# Editing a nanobody against PHLPP2

The starting design is a 123-residue nanobody (VHH) with no reliably modelled position on its target, human PH domain leucine-rich repeat-containing protein phosphatase 2 (PHLPP2). All structures and changes in binding described here are computed, not measured.

Target sequence: SHGLAEMAGQRNKLCVSALAMDSFAEGVGAVYGMFDGDRNEELPRLLQCTMADVLLEEVQQSTNDTVFMANTFLVSHRKLGMAGQKLGSSALLCYIRPDTADPASSFSLTVANVGTCQAVLCRGGKPVPLSKVFSLEQDPEEAQRVKDQKAIITEDNKVNGVTCCTRMLGCTYLYPWILPKPHISSTPLTIQDELLILGNKALWEHLSYTEAVNAVRHVQDPLAAAKKLCTLAQSYGCQDNVGAMVVYL

Starting design: EVQLVESGGGLVKPGGSLRLSCAASGFTFSSYDAAWFRQAPGKEREFVSAIRSGGSTTYADSVKGRFTISRDNAKNSLYLQMNSLRAEDTAVYYCAADEYLSYGTFAESYDYWGQGTLVTVSS

Modelled complex:
Amino acid sequence: SHGLAEMAGQRNKLCVSALAMDSFAEGVGAVYGMFDGDRNEELPRLLQCTMADVLLEEVQQSTNDTVFMANTFLVSHRKLGMAGQKLGSSALLCYIRPDTADPASSFSLTVANVGTCQAVLCRGGKPVPLSKVFSLEQDPEEAQRVKDQKAIITEDNKVNGVTCCTRMLGCTYLYPWILPKPHISSTPLTIQDELLILGNKALWEHLSYTEAVNAVRHVQDPLAAAKKLCTLAQSYGCQDNVGAMVVYL
Amino acid sequence: EVQLVESGGGLVKPGGSLRLSCAASGFTFSSYDAAWFRQAPGKEREFVSAIRSGGSTTYADSVKGRFTISRDNAKNSLYLQMNSLRAEDTAVYYCAADEYLSYGTFAESYDYWGQGTLVTVSS
Repeated sequence: SHGLAEMAGQRNKLCVSALAMDSFAEGVGAVYGMFDGDRNEELPRLLQCTMADVLLEEVQQSTNDTVFMANTFLVSHRKLGMAGQKLGSSALLCYIRPDTADPASSFSLTVANVGTCQAVLCRGGKPVPLSKVFSLEQDPEEAQRVKDQKAIITEDNKVNGVTCCTRMLGCTYLYPWILPKPHISSTPLTIQDELLILGNKALWEHLSYTEAVNAVRHVQDPLAAAKKLCTLAQSYGCQDNVGAMVVYL
Repeated sequence: EVQLVESGGGLVKPGGSLRLSCAASGFTFSSYDAAWFRQAPGKEREFVSAIRSGGSTTYADSVKGRFTISRDNAKNSLYLQMNSLRAEDTAVYYCAADEYLSYGTFAESYDYWGQGTLVTVSS
């Protein structure tokens, strides 16, 4: 089961969207996603409407999680067409499926992301981050890659004065500096795995992973848990769009 | 420090031939998929040819029958033999490589790129 909360804060638009399918691929798996367009609502809505279908097709072509997740992001990026020329979106996708390679676990979790939406697993009461923050400030290797490719890093620490984010779906006019190829991680799930939290940039700017896990770990209703996370971020001063999803495992 | 360095570009008349080379270092080249892309002035970078680590090859329709991709894993090198060159083949040619490639015709699939070598086909 899952709960989702999305709050506009002080903005007049909601540029965060989410995807949740507790029953995916003929009921044998589940998929959860979060998309953040920063100042645009168009791309998150397109991704919300299309990425599950892309994933469904790609899992039928490969059993390798690195392959089908990378392909899902690359195909979804291409399918944005003209809408993705100057607009971009962070994308985070979590896929849970039966794990036939580990008889001690009935399920595996694969997480893929571009941008700044993050997924955190609560394992034995402790946060386990499963995604990567793609920003000039937090990722020195990404910053070096962008510089080696001769991008201009402006004084406000942005690629060509546009974005501090080094990977996203769309923004094709900034290729090859801004890339759609995701970070991918995979882990078998066990009884120690209690819940999964997906959140956009605004959530994680205001809550540590430990704070988020502790805030929701004993909340029985996942919708209440997701609302609690967003409300905590707002109480700490968040005025931006904030989104949280809590998935009970 | 992964490096890909192209060579072999130059000026050639229509109908002529060139052989491009790409020297790879800083990684185990034999386990990587590799490709050639090209970019003409004012145009987008386009796929030319790919060769998987296992040796299977793919070609853009515009170069089939004229270009041959090959690799020498012992020398960590990728090659493109270009025959029957035409004016529209004029471009900067780029070598690219990736460890877990599925869509080898998408430039976005490749993590590593060379700086390019210029091929000019002119009478």

Residues are numbered sequentially along each chain, not by an antibody scheme. Each round edits the parent, meaning the best design so far, and is compared with it.

## 1. Position 106

The first edit is F to Q at position 106, in the binder's CDR3 loop, and its predicted binding outlook is neutral. Neither version finds a dependable pose, so exchanging the aromatic ring for a polar amide leaves an equally poor design. The starting design remains the parent.

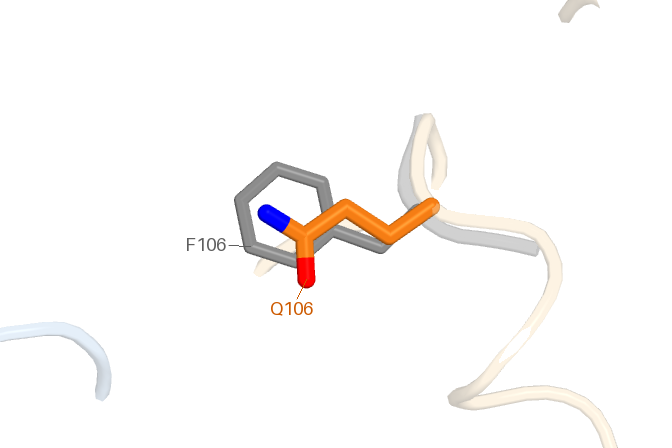
F to Q at position 106, with the old binder laid onto the new pose; close-ups show old side chains gray, new ones orange and target residues blue, though none is near enough here. Dashes in these pictures mark polar contacts in a single prediction; a bond that most other predictions lack is treated as absent in the text.

## 2. Position 107

A to W at position 107, also in CDR3, is expected to leave binding as poor as before. Tryptophan offers much more surface for packing than alanine, but the binder's placement stays uncertain. The edit is dropped.

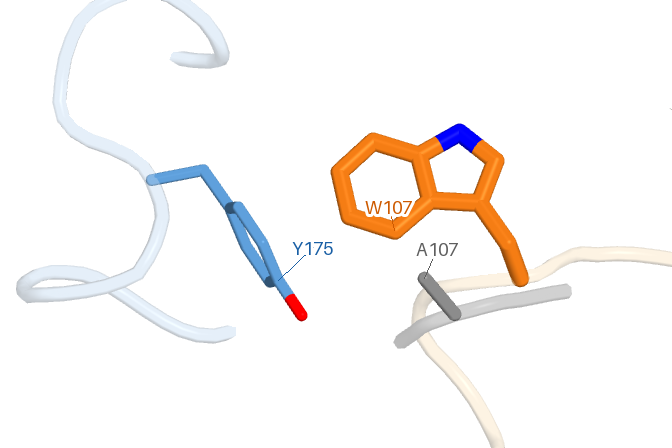
A to W at position 107, with target Y175.

## 3. Positions 101 and 102

After two CDR3 edits, L to R at position 101 and S to L at position 102, predicted affinity is greatly improved. The binder now has a defined pose. Its L102 packs against V67, A70 and N71 on a target helix, while its R101 only grazes V67 and N71.

Leucine plausibly suits this largely nonpolar patch better than a small, polar serine does, although the pairing prevents crediting either edit alone. Both are carried forward.

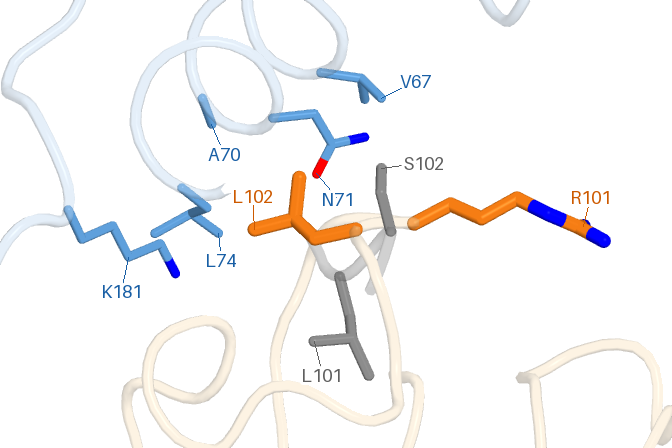
L to R at position 101 and S to L at position 102, with target V67, A70, N71, L74 and K181.

## 4. Positions 56, 101 and 106

For this binder, combining S to Y at position 56 in CDR2, R to E at position 101 and F to Y at position 106 is predicted to hinder binding severely. The defined pose is lost.

In the parent, S56 has no lasting target contact and R101 is peripheral, whereas F106 rests against target L74 and R78. An added hydroxyl may be hard to accommodate there, but the other edits could also contribute. The parent stays.

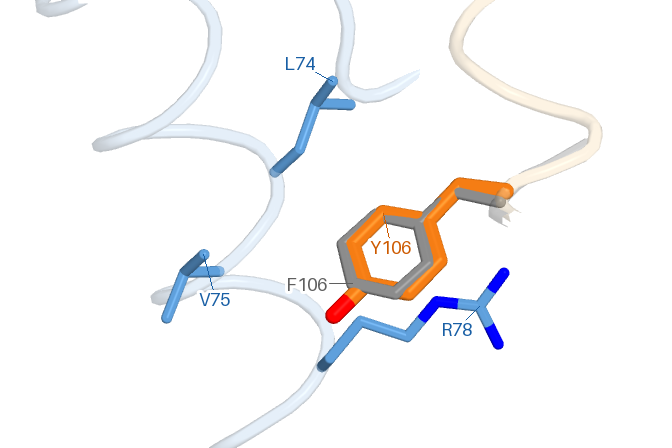
F to Y at position 106, with target L74, V75 and R78.

## 5. Positions 34, 101 and 104

With A to M at position 34 in CDR1, R to E at position 101 and G to D at position 104 in CDR3, the predicted binding outlook is positive. Binder positions 34 and 104 make no steady target contact before or after, and E101 brushes target V67 and N71 just as arginine did.

The contacts do not explain the gain. The result does suggest that position 101 needs no positive charge, and that glutamate alone did not cause the loss in round 4. All three edits enter the parent.

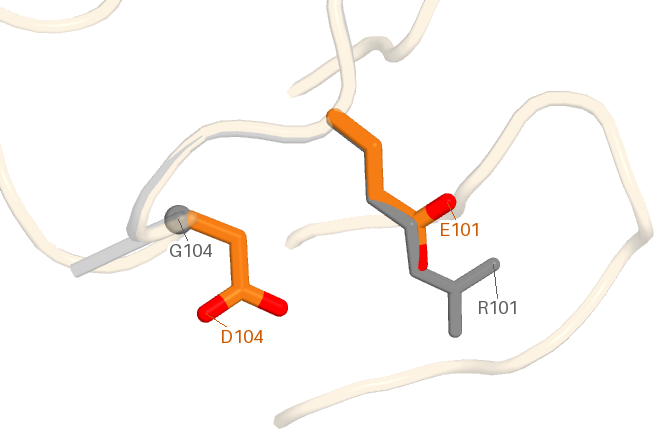
R to E at position 101 and G to D at position 104, with no target residue near enough to draw.

## 6. Positions 27, 104 and 106

Together, F to R at position 27 in CDR1, D to G at position 104 and F to Y at position 106 are expected to weaken binding sharply. The binder can no longer be placed reliably. Of the replaced residues, only F106 was in steady contact, with target L74 and R78. Tyrosine is again a suspect, though losing the aromatic F27 could also disturb the binder's own structure. The edits are discarded.

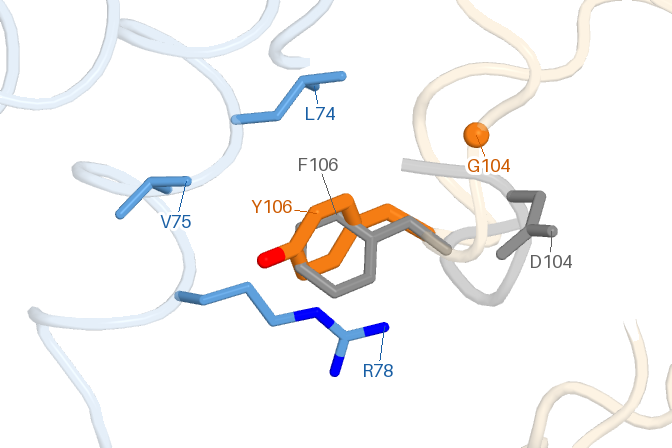
D to G at position 104 and F to Y at position 106, with target L74, V75 and R78.

## 7. Positions 34, 104 and 106

After M to A at position 34, D to G at position 104 and F to Y at position 106, predicted affinity is probably reduced. The pose survives, and binder Y106 lies against target L74 and R78 as phenylalanine did. Positions 34 and 104 still have no stable partner on the target, so the contacts offer no clear cause. The parent is retained.

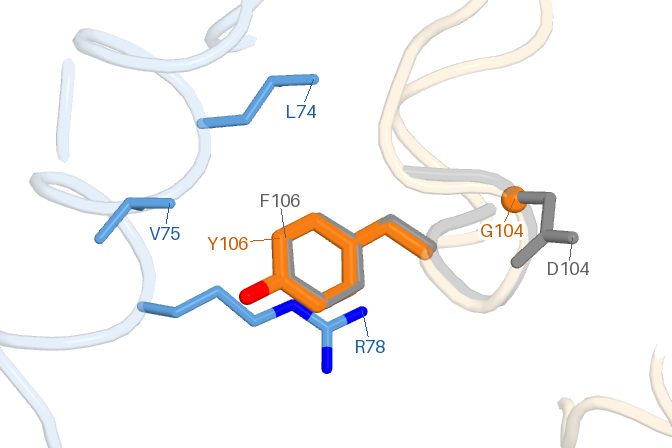
Target L74, V75 and R78, shown with D to G at position 104 and F to Y at position 106.

## 8. Positions 57 and 109

For this binder, T to E at position 57 in CDR2 with S to A at position 109 in CDR3 is modelled as roughly binding-neutral. Neither residue at position 57 engages the target. Position 109 keeps its hydrogen bond to target K181, which uses the backbone and so needs no serine hydroxyl. Binder F106 gains packing against target V75 without evident benefit. The parent is unchanged.

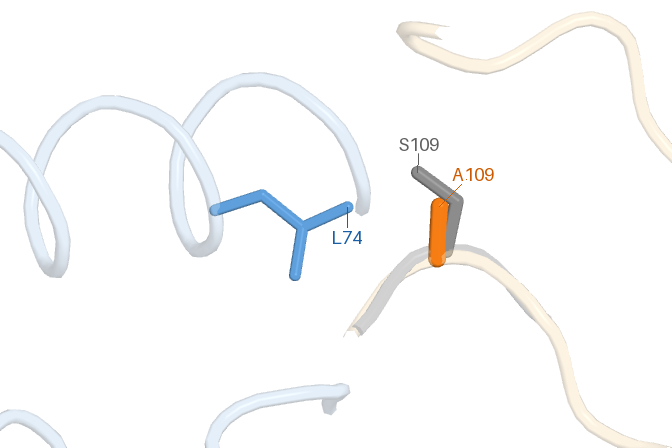
S to A at position 109, with target L74.

## 9. Positions 104 and 106

For D to G at position 104 with F to Y at position 106, the predicted binding outlook is strongly negative, and no dependable pose remains. This pair is therefore enough to produce a loss like that in round 6 without editing position 27. Disturbed packing against target L74 and R78 seems the likelier cause, since binder D104 had no steady contact to lose. Neither edit is kept.

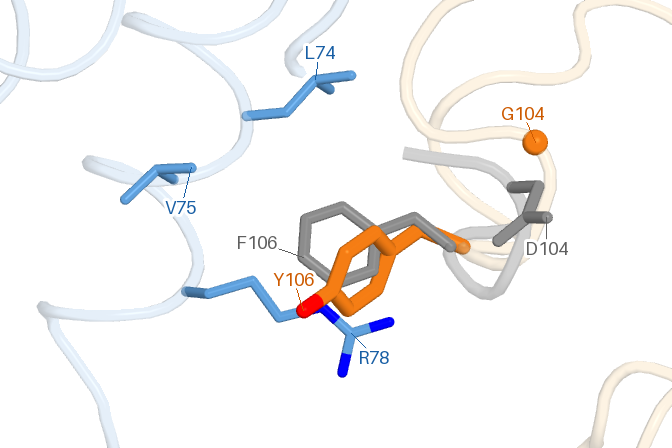
D to G at position 104 and F to Y at position 106, alongside target L74, V75 and R78.

## 10. Positions 57, 104 and 106

T to E at position 57, D to G at position 104 and F to Y at position 106 are together expected to weaken binding, though with some doubt. Binder positions 57 and 104 stay out of steady contact, while Y106 reaches target V75 as well as L74 and R78. Tyrosine can thus occupy the site, but touching more of the helix does not ensure a better design. The contacts leave the probable decline unexplained, and the parent stands.

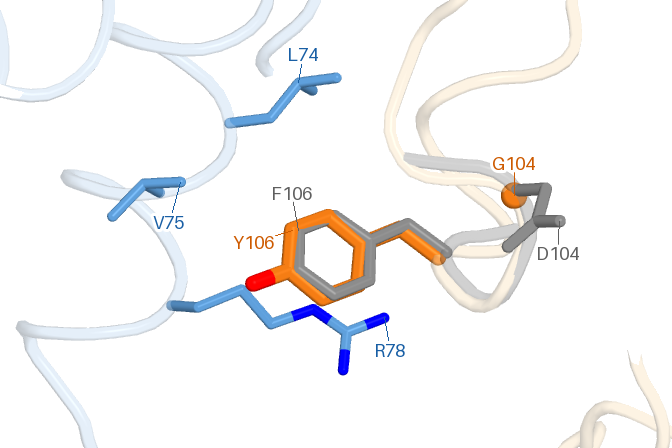
F to Y at position 106 and D to G at position 104, with target L74, V75 and R78.

## 11. Positions 34, 57, 104 and 109

After M to A at position 34, T to E at position 57, D to G at position 104 and S to A at position 109, predicted affinity is slightly improved. Binder A109 preserves the backbone hydrogen bond to target K181, and the other edited positions form no lasting contacts, so the small gain has no visible source. This design becomes the parent.

Every edit that accompanied Y106 in rounds 7, 9 and 10 is tolerated here alongside F106. That strengthens the inference against tyrosine, although it is not tested alone.

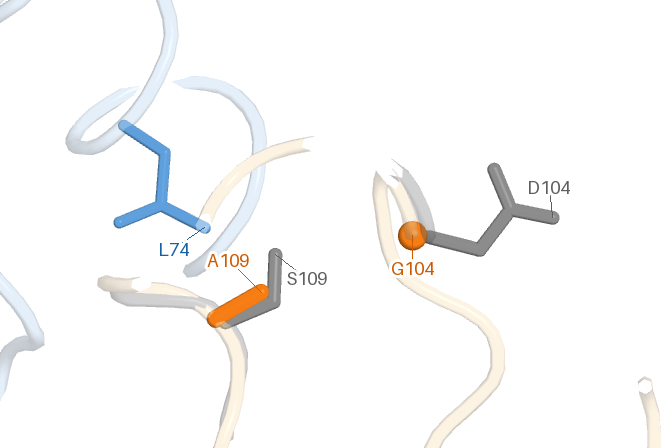
D to G at position 104 and S to A at position 109, with target L74.

## 12. Positions 101, 102 and 108

For this binder, the CDR3 edits E to L at position 101, L to M at position 102 and E to V at position 108 are predicted to hinder binding greatly. The pose becomes uncertain.

In the parent, E108 forms a salt bridge with target R78 and packs against the target loop residues Y175 and P180. Valine is shorter and cannot supply that charge. Binder L102 covers target V67, A70, N71 and L74, where flexible methionine may fit less snugly. Position 101 makes only glancing contact, but leucine there restores a residue of the poorly placed starting design. Any of these edits may contribute, and all are dropped.

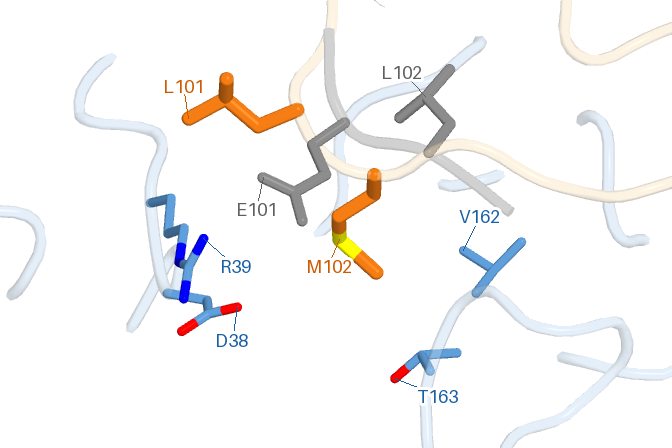
E to L at position 101 and L to M at position 102, with the old binder laid onto the new pose and target D38, R39, V162 and T163 drawn.

## 13. Positions 50 and 104

With A to I at position 50 in CDR2 and G to D at position 104, the predicted binding outlook is strongly negative. Neither position contacts the target steadily in either design, so the interface gives no direct explanation. Because D104 was tolerated in round 5, one inference is that the bulkier isoleucine crowds the binder's own structure. The parent is kept.

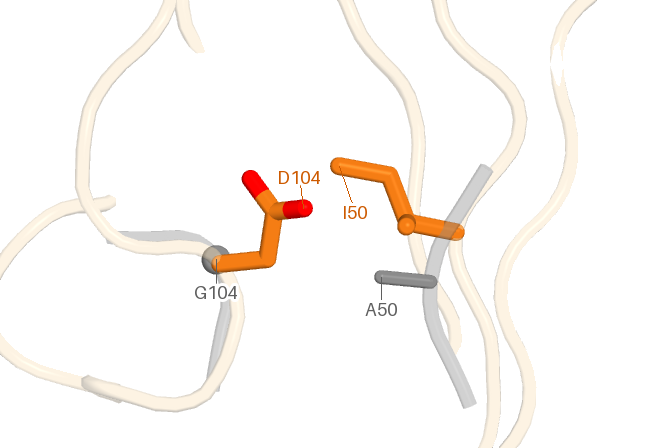
A to I at position 50 and G to D at position 104, with no target residue close enough to show.

## 14. Position 56

S to D at position 56 is expected to leave binding about as it is. Neither side chain holds a contact with the target, consistent with a CDR2 site where added negative charge matters little. The edit is not carried forward.

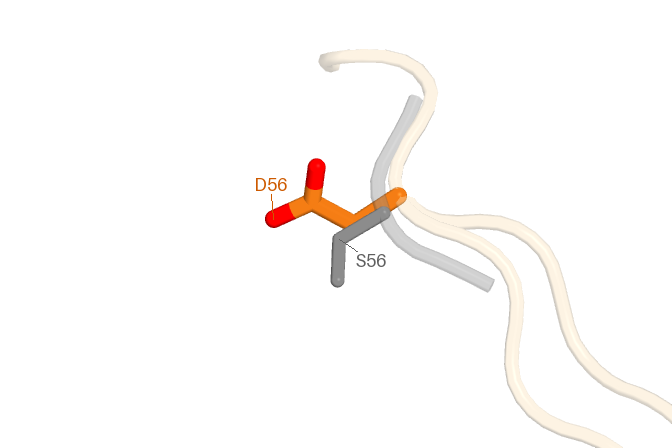
S to D at position 56, with no target residue near enough to draw.

## The final design and what the target favors

The best design is that of round 11, with a confidently modelled interface and far better predicted binding than the start. Its net edits are T to E at position 57, L to E at position 101, S to L at position 102 and S to A at position 109.

Final design: EVQLVESGGGLVKPGGSLRLSCAASGFTFSSYDAAWFRQAPGKEREFVSAIRSGGSETYADSVKGRFTISRDNAKNSLYLQMNSLRAEDTAVYYCAADEYELYGTFAEAYDYWGQGTLVTVSS

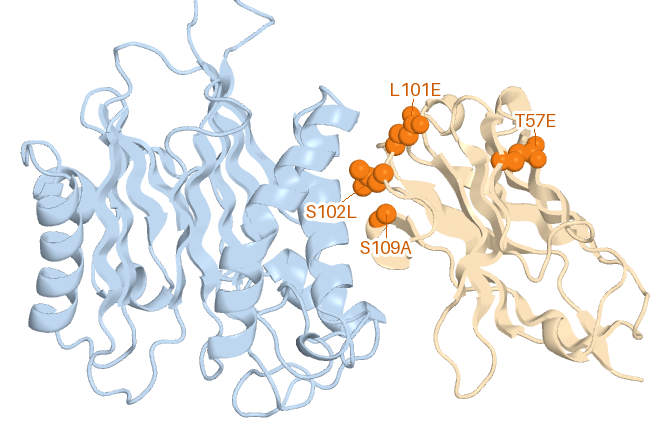
The final complex, with the target pale blue, the binder pale orange and side chains that differ from the start as orange spheres.

The predictions favor an interface carried by CDR3, with nonpolar and aromatic side chains along the target's helical surface. Binder Y100 lies against target T66 and V67, L102 against V67, A70, N71 and L74, and F106 against L74 and R78. Binder Y103 packs against target E58, N71 and V75, with a hydrogen bond to E58 and a backbone hydrogen bond to N71.

Acidic side chains meet the neighboring positive charges: binder E108 pairs with target R78, and binder D98 and D111 with target K181. Position 109 holds K181 through the backbone and accepts serine or alanine. Binder D98, Y100, Y103 and D111 are never edited, so their importance rests on modelled contacts alone.

The predictions favor keeping leucine at 102, phenylalanine at 106 and glutamate at 108, with either glutamate or arginine tolerated at 101. On the evidence of combined edits, they argue against tyrosine at 106, isoleucine at 50, and the joint change to L101, M102 and V108.